Substitutions in a minibinder against an AMP-binding enzyme domain

The target is an AMP-binding enzyme C-terminal domain-containing protein from Protostomia.

Target sequence: MKVIDRKKHIFKLQQGEYIAPEKIENVYEHSKYVMQIFVYGESLKTCLIAIVVPEQKMLEKAAADHLGMQNPSLKELCSNEALKKLILEDLIDIGKKGGLQSFEQVKDIYVSQEQFTIENDMLTPTLKGKRPNIKKHFAAQIDAMYSKLK

Starting binder sequence: QPDEDLLRVIRNPRLLRKLVRKLERYLYEGEFEEEDDSPEGRFVKRVARHYAKEFPKDELRRFARRAARQYRAYERRLARQ

A model of the two together, with the target as the first chain:
């Protein structure tokens, strides 16, 4: 097994714009709400979405500060629509400050309780996302996001 | 066998913590410290030195950041136990 993957996973959206998902992920990783992120798109789609594994302590703080929630479970945090909006707004702001074009910004996110790990085969030994495996695991959530965005 | 050595480090929270500190020090100062001469310290330094040679500096910085996140994930799991 190779420890280092040096390939870029660049693709074109349906409109022909080039997308480098790792570039976008690197920008979004500056969000205090993001522990891990997987940016997804494909050539038949017109926009991007992401799977976000949140920084739980930061999401707890936001829940307390903005929603008055006390001691929420991780499940409650990840299923809360107001917190999802807050994360997405933060990503868009960070993306703008990081030089992302509008077509490079994600339009929706899924906030995942489940982390990407080497053990669940979602990370390489150098802790990079295994894009086909992450996509396969979250296929239902990806499909739901794209269905909603029509 | 660098891949196997890295996996041993990544899967052991104590070794992973050492790796993160060595990479962060290297990225700041350009050198590894020589003061940790324990068997684990020498092993982790060898692993860190290998990947410092293999990665361009930007990639090494991202690897160090990913390793730090992995260590925080271990801390969260341990705190829940």
């Amino acid at each position: 097994m190779k420890v280092i993957d040096r390939k870029k996973h660049i693709f074109k959206l349906q409109q022909g714009e080039y997308i480098a998902p790792e570039k976008i992920e690197n920008v979004y990783e500056h969000s205090k709400y993001v522990m891990q992120i997987f940016v997804y798109g494909e050539s038949l789609k017109t926009c991007l979405i992401a799977i976000v594994v949140p920084e739980q302590k930061m999401l707890e703080k936001a829940a307390a500060d903005h929603l008055g929630m006390q001691n929420p479970s991780l499940k409650e945090l990840c299923s809360n629509e107001a917190l999802k909006k807050l994360i997405l707004e933060d990503l868009i702001d960070i993306g703008k400050k990081g030089g992302l074009q509008s077509f490079e910004q994600v339009k929706d996110i899924y906030v995942s309780q489940e982390q990407f790990t080497i053990e669940n085969d979602m990370l390489t030994p150098t802790l990079k996302g295994k894009r086909p495996n992450i996509k396969k695991h979250f296929a239902a959530q990806i499909d739901a996001m794209y269905s909603k965005l029509k | 066998q660098p891949d196997e050595d890295l996996l041993r480090v990544i899967r052991n929270p104590r070794l992973l913590r050492k790796l993160v500190r060595k990479l962060e020090r290297y990225l700041y100062e350009g050198e590894f410290e020589e003061e940790d001469d324990s068997p684990e310290g020498r092993f982790v330094k060898r692993v860190a030195r290998h990947y410092a040679k293999e990665f361009p500096k930007d990639e090494l910085r991202r690897f160090a950041r990913r390793a730090a996140r992995q260590y925080r994930a271990y801390e969260r799991r341990l705190a829940r136990q």

All structures and binding effects described here were predicted by computation, and none was measured.

The first candidate combined D3Y, F63V and A67I. In the starting binder, D3 in helix 1 lay against target V3, while in helix 4, F63 rested on target T126 and A67 grazed target L127. The candidate ranked far worse, and the starting design remained the reference. No reliable binding arrangement emerged, so the loss could not be traced to any one substitution.

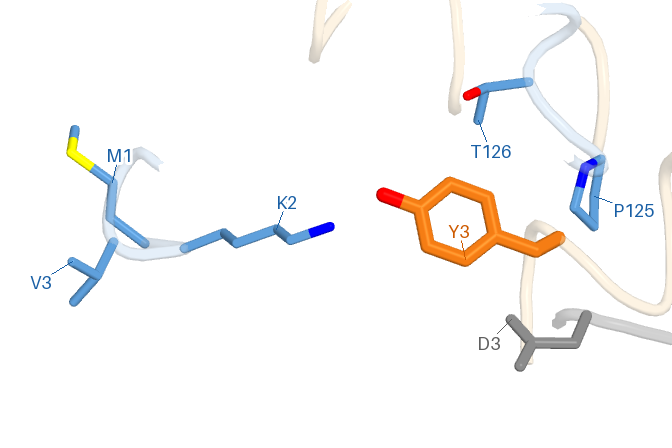
D3Y near target V3, P125 and T126, with the old side chain in gray, the new one in orange and target residues in blue. Only one of the repeated predictions is pictured each time, with dashes for its possible hydrogen bonds; some don't hold up in repeat predictions, and the text doesn't count them.

L7M and I10L altered neighboring residues of helix 1, where L7 touched target I118 and P125, and I10 touched target I118 and L127. The pair was strongly disfavored by the calculation, which could not place the binder with confidence. Both substitutions kept a hydrophobic side chain, suggesting that shape also mattered on this patch.

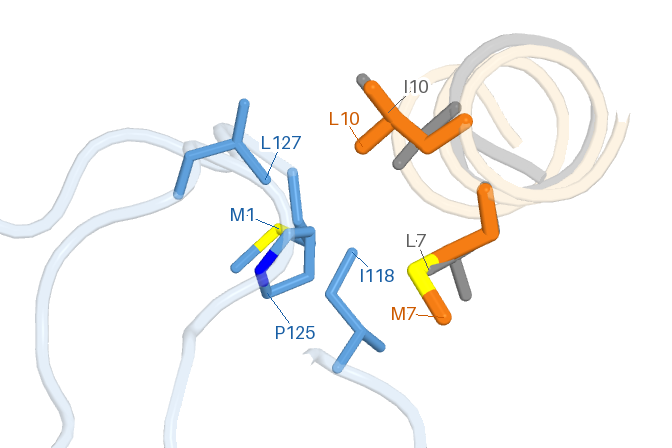
L7M and I10L beside target I118, P125 and L127.

The next candidate carried L7P, R77S and R80A. Besides the contact of L7 with target I118 and P125, these involved only a glancing one between R77 and target Q115; R80 had no stable partner. It was a poorer predicted binder, with an uncertain position on the target. Proline lacks the backbone hydrogen that a helix uses for hydrogen bonding, making L7P a plausible but unproven cause.

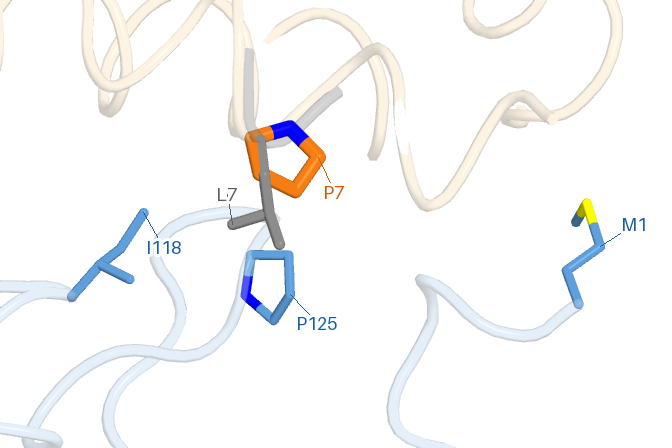
L7P near target I118 and P125.

F63Y added a hydroxyl to the ring resting on target T126, and R76M removed the helix 4 charge that paired with target E55. This candidate came out far behind in the prediction and had no dependable bound structure. Burying a polar group at position 63 may have been costly, although the lost charge could also have contributed.

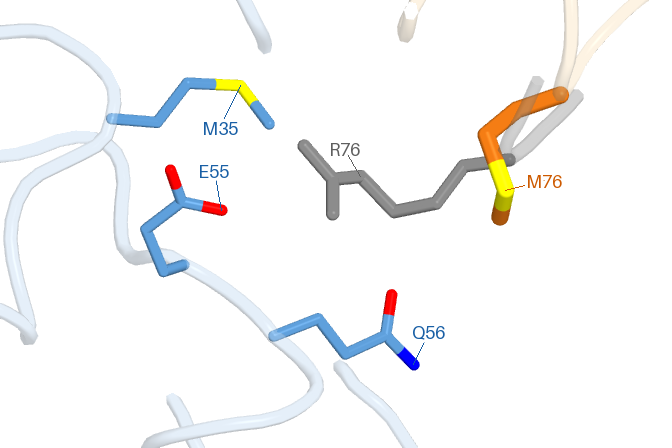
R76M near target M35, E55 and Q56.

Y51I replaced a helix 3 tyrosine that lay against target I4, and A73L enlarged a helix 4 residue just within reach of target Q115. Together they were predicted to be tolerated, with little change in rank, and the reference was kept. I51 had no lasting contact, but L73 settled against Q115. Binder L6 moved from target P125 and T126 to V3, binder R69 gained contact with target M35, and binder E59 lost its salt bridge to target K128. The gains and losses may have cancelled.

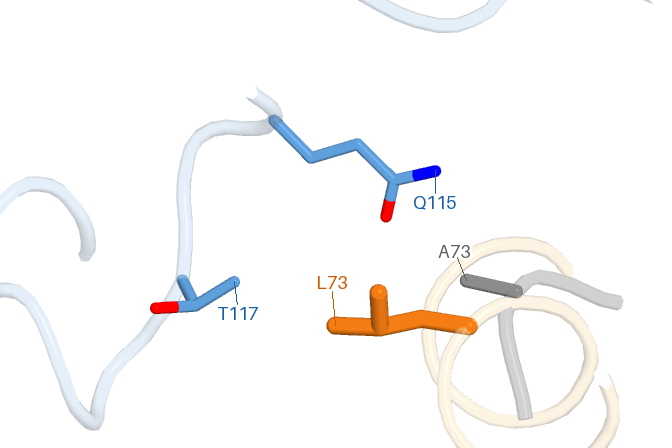
A73L beside target Q115 and T117.

Y51N was then tried alone, putting a small amide in place of the ring that touched target I4. It ranked far worse, and no convincing complex was obtained. Since isoleucine had been accepted in the preceding combination, position 51 seemed to need hydrophobic bulk, perhaps partly to support the binder's own fold.

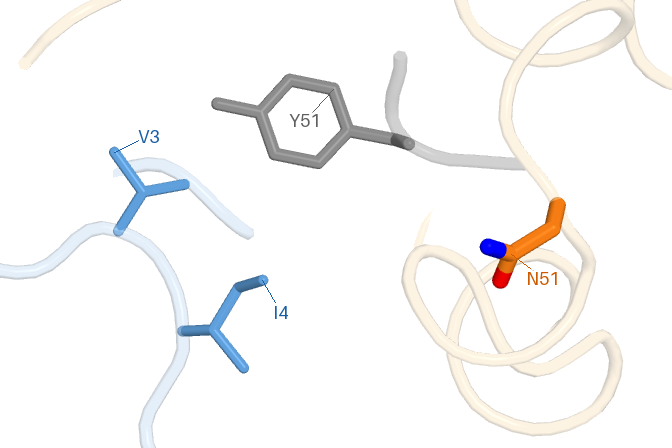
Y51N, laid onto the earlier design's pose, near target V3 and I4.

Another candidate joined L7V, K45R and R76Y. L7 sat on target I118 and P125, K45 in helix 3 had no regular partner, and R76 formed the salt bridge with target E55. The combination was a far better predicted binder and became the reference. V7 kept the contact with P125, and R45 stayed clear of the target. Y76 lay along target Q56, K57 and E60 and hydrogen-bonded to E60. Elsewhere, binder R11, Y51 and A73 gained packing against target E119, T126 and M35, respectively, while binder R66 left target K128. A tyrosine can cover the nonpolar stems of long polar side chains while bonding to their tips, which offered a likely explanation, though no substitution was tested separately.

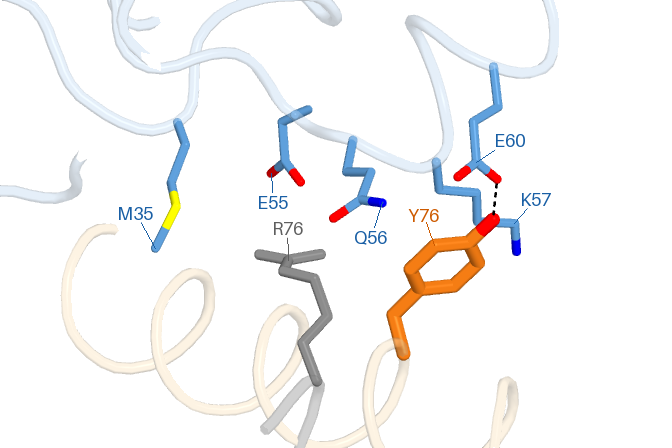
R76Y among target E55, Q56, K57 and E60.

L6I, E59Q and R66S were made on this new reference. L6 in helix 1 touched target P125 and T126. In helix 4, E59 brushed target K128, and R66 hydrogen-bonded to target N26, paired with E29 and lay against L127. The set was predicted to be severely damaging. I6 retained only P125, Q59 made no steady contact, and S66 retained only L127; binder Y76 also lost its packing on target E60. Serine's inability to reach the polar partners of arginine probably accounted for part of the loss.

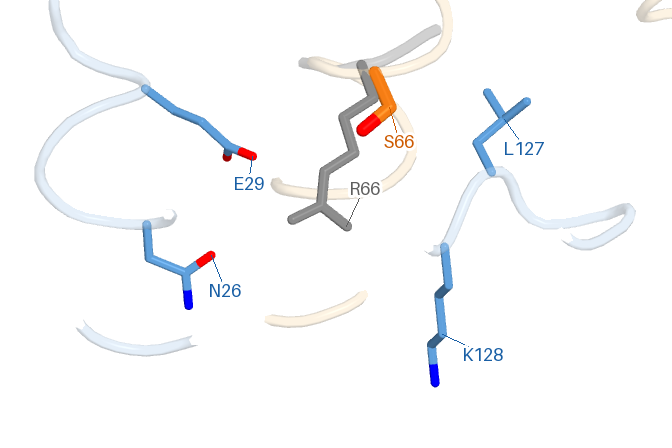
R66S near target N26, E29, L127 and K128.

Y51H exchanged the tyrosine, now resting on target T126, for a smaller and more polar ring. The calculation strongly disfavored it. H51 no longer held the target, binder D3 and L6 lost target P125, and binder F55 lost T126. As with asparagine, too little hydrophobic surface at position 51 appeared to unsettle the surrounding interface.

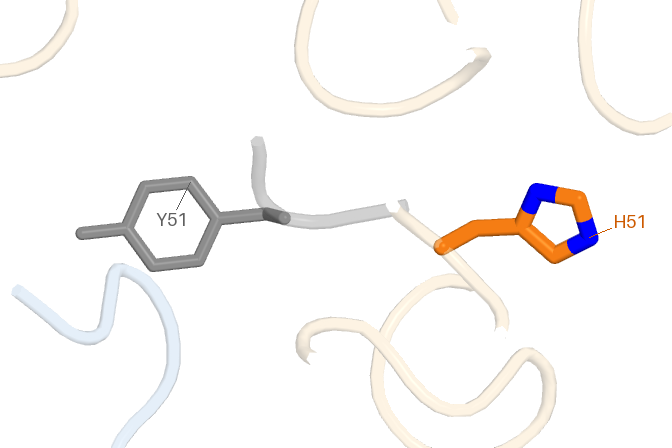
Y51H, with the old binder laid onto the new pose and no target residue close enough to be drawn.

The following candidate contained E54W, Y76S and R80W. E54 in helix 3 lay against target K2 and V3 and hydrogen-bonded to their backbone, Y76 covered target Q56, K57 and E60, and R80 in helix 4 paired with E60. It ranked far worse, and the binder shifted on the target. W54 found no partner, S76 only hydrogen-bonded to Q56, and W80 bonded to Q56 while touching Q56, E60 and target L74. Although helix 4 gained other contacts, binder D3 lost target P125, and binder Y51 and F55 lost target T126. The new contacts apparently could not make up for those surrendered.

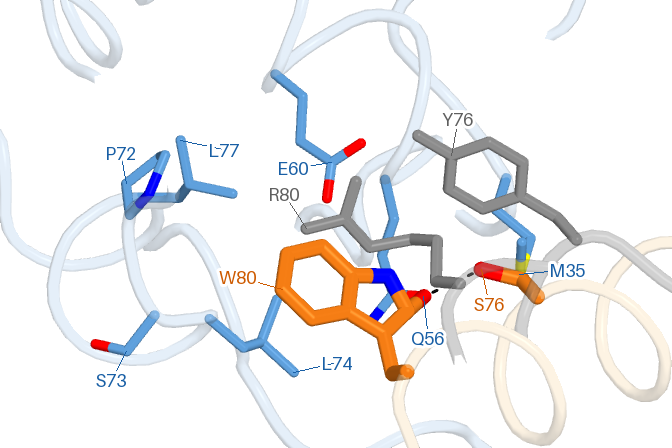
R80W and Y76S near target Q56, E60 and L74, with the old binder laid onto the new pose.

F55M changed the residue in the loop between helices 3 and 4 that rested on target T126. The substitution was predicted to be advantageous and was carried into the reference. M55 touched the same threonine, so the contacts did not explain the gain. A flexible methionine may simply have fitted the space more comfortably than a rigid ring.

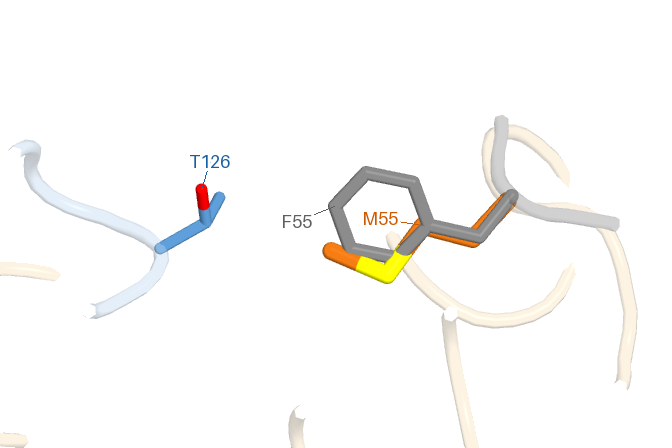
F55M beside target T126.

R11H and R69M each removed an arginine. R11 in helix 1 lay against target E119 and formed a salt bridge with it, while R69 in helix 4 hydrogen-bonded to the backbone of target E29, S31 and V34 and touched M35. The candidate was a much poorer predicted binder. H11 touched target I118 instead, and M69 kept only M35. The binder shifted, with its D3 and L6 leaving target P125, its I10 leaving I118, and its D3, L6 and Y51 meeting target V3. Losing polar anchors on separate helices probably allowed it to slide.

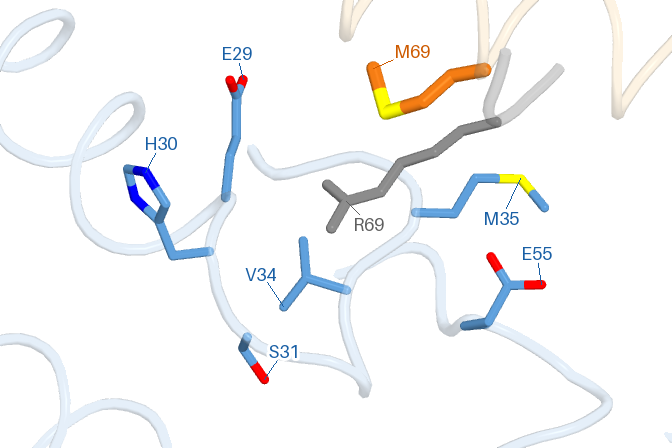
R69M near target E29, S31, V34 and M35.

F63H and A73V were tested together, at positions where F63 covered target T126 and L127 and A73 touched target M35. They came out far behind in the prediction, with no trustworthy placement of the binder. Every candidate that replaced F63 had fared this way, consistent with a need for a large nonpolar ring, but each had carried other substitutions too.

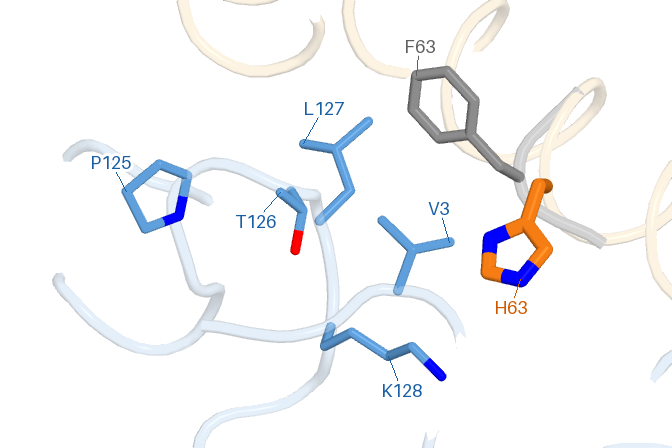
F63H near target P125, T126 and L127.

L6A, I10V and R62K shortened side chains on helices 1 and 4. L6 touched target P125 and T126, I10 touched target I118 and L127, and R62 lay against target N26. The candidate ranked worse. V10 and K62 kept their partners, and binder R77 gained a hydrogen bond to target Q115, but A6 no longer reached the target. The missing leucine was the likeliest cause.

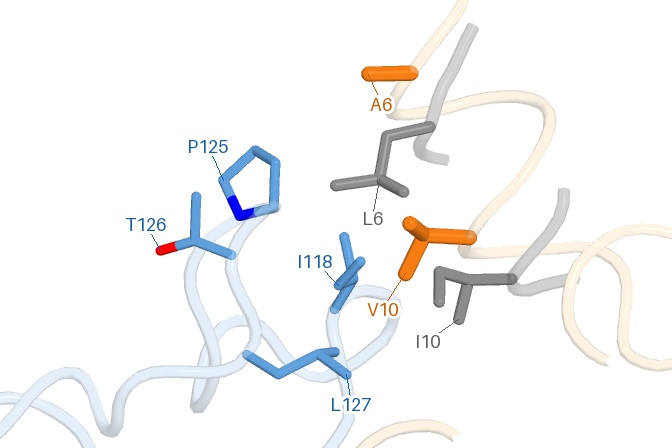
I10V and L6A near target I118, P125, T126 and L127.

R69N alone shortened the side chain that touched target M35 and bonded to the backbone of E29, S31 and V34. It was disfavored by the calculation. N69 hydrogen-bonded only to the backbone of M35, and new contacts from binder E59, R65 and Q70 to target K128, E29 and L127, respectively, did not compensate. Backbone carbonyl oxygens attract a positive group, and asparagine presumably lacked both the charge and the reach to exploit them.

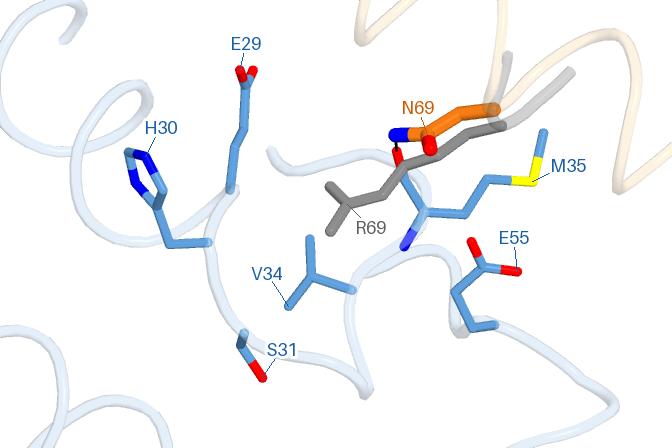
R69N near target E29, S31, V34 and M35.

K22N and R69K paired a substitution in helix 2, which made no stable target contact at that position, with another replacement of the arginine bonded to target E29, S31 and V34. This candidate came out ahead in the prediction and became the reference. N22 remained off the interface. K69 kept the backbone bonds to E29 and V34 and the packing on target M35, and binder E59 regained its salt bridge with target K128. Lysine evidently preserved the useful length and charge, but the gain could not be assigned to either substitution alone.

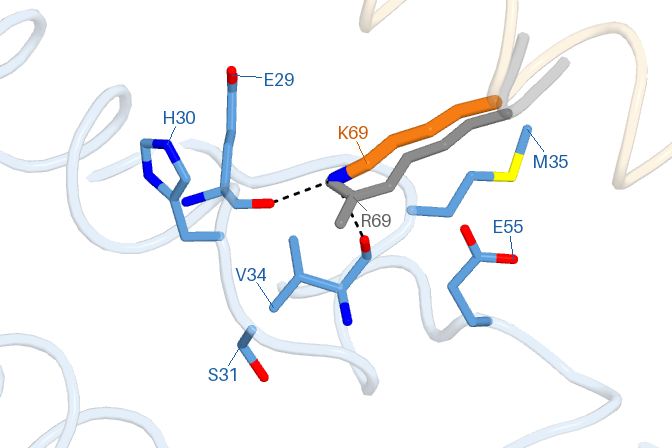
R69K near target E29, S31, V34 and M35.

E54R reversed the charge of a residue that by now had no consistent target partner, and A73S added a hydroxyl next to target M35. The pair was predicted to be tolerated, ranking about level with the reference, which was retained. R54 also went without a partner, while S73 kept M35 and hydrogen-bonded to target Q115. Such a bond may offer little when it merely replaces bonds to water.

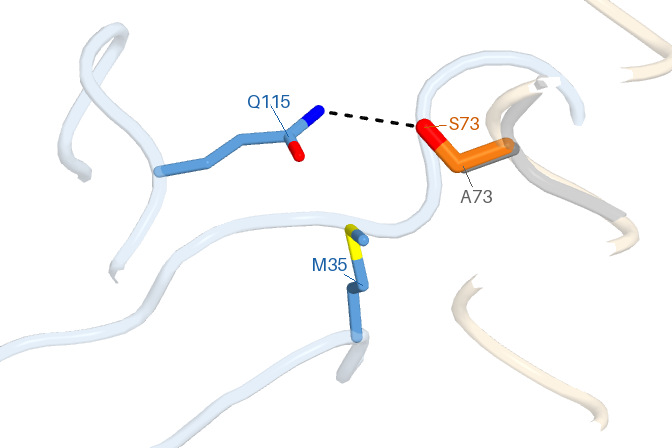
A73S beside target M35 and Q115.

K69N removed the lysine that bonded to the backbone of target E29 and V34 and lay on M35. It was predicted to be strongly damaging. N69 only skimmed M35, and binder Y76 lost its packing against target E60. Together with R69N, this single substitution supported the need for a long, positive side chain here.

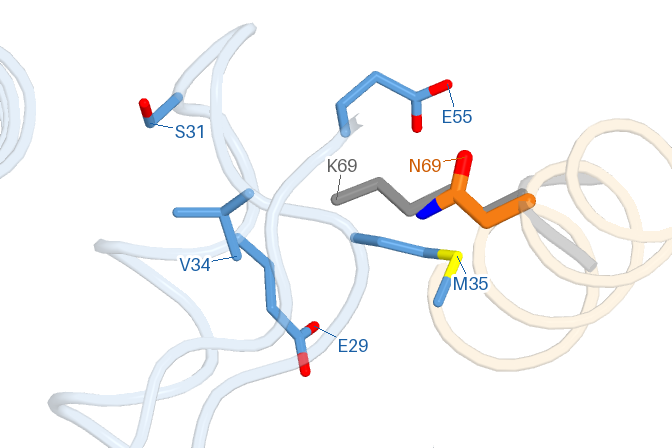
K69N near target E29, V34 and M35.

Q1G altered the binder's first residue, which had no steady contact, and was combined with A73S at the position touching target M35. The predicted rank was essentially unchanged, and the reference stood. G1 stayed free of the target, and S73 again touched M35 and bonded to target Q115, suggesting once more that this bond added little.

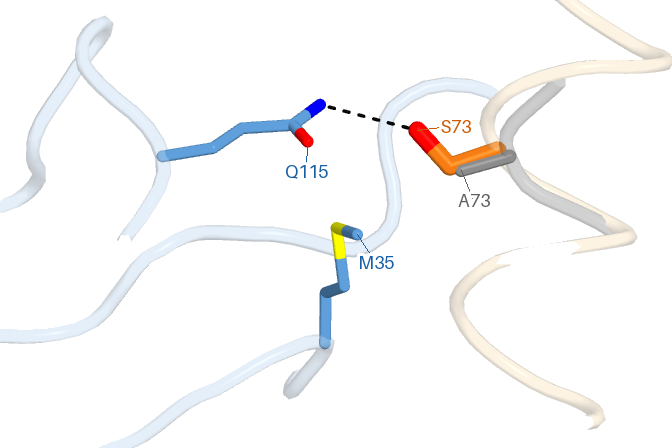
A73S next to target M35 and Q115.

The best design therefore carried L7V, K22N, K45R, F55M, R69K and R76Y. It ranked far better than the starting binder, and its interface was predicted with confidence.

Final binder sequence: QPDEDLVRVIRNPRLLRKLVRNLERYLYEGEFEEEDDSPEGRFVRRVARHYAKEMPKDELRRFARRAAKQYRAYEYRLARQ

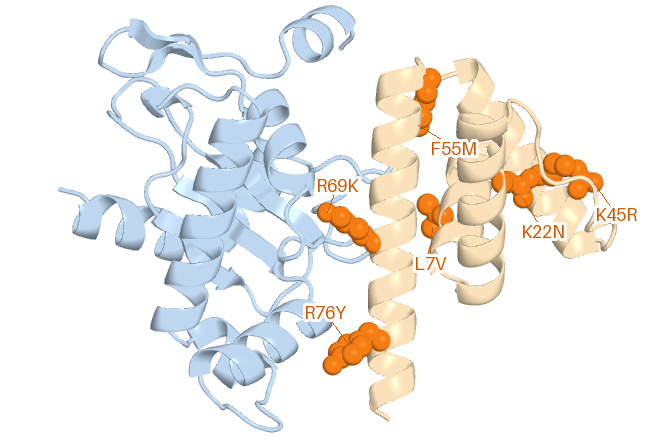
The final complex, with the target in pale blue, the binder in pale orange and the side chains that differ from the start as orange spheres.

The predictions favored a close hydrophobic fit around target I118, P125, T126 and L127, supplied by binder L6, V7, I10, Y51, M55 and F63. Single substitutions supported methionine over phenylalanine at position 55 and argued against small polar residues at 51. Combined substitutions suggested, less firmly, keeping leucine at 6 and phenylalanine at 63, and avoiding proline in helix 1.

Around that patch, the calculation favored long polar side chains. The clearest case was binder position 69, where lysine or arginine reached the target backbone at E29 and V34 and asparagine was disfavored. The best design also paired binder R11 with target E119, E59 with K128, R66 with N26 and E29, R72 with E55, and R80 with E60, and it laid binder Y76 across target Q56, K57 and E60. Candidates that shortened the side chains at 11, 66 or 76 ranked far worse, though always alongside other substitutions. Position 73 accepted alanine or serine, and an added contact there brought no predicted benefit.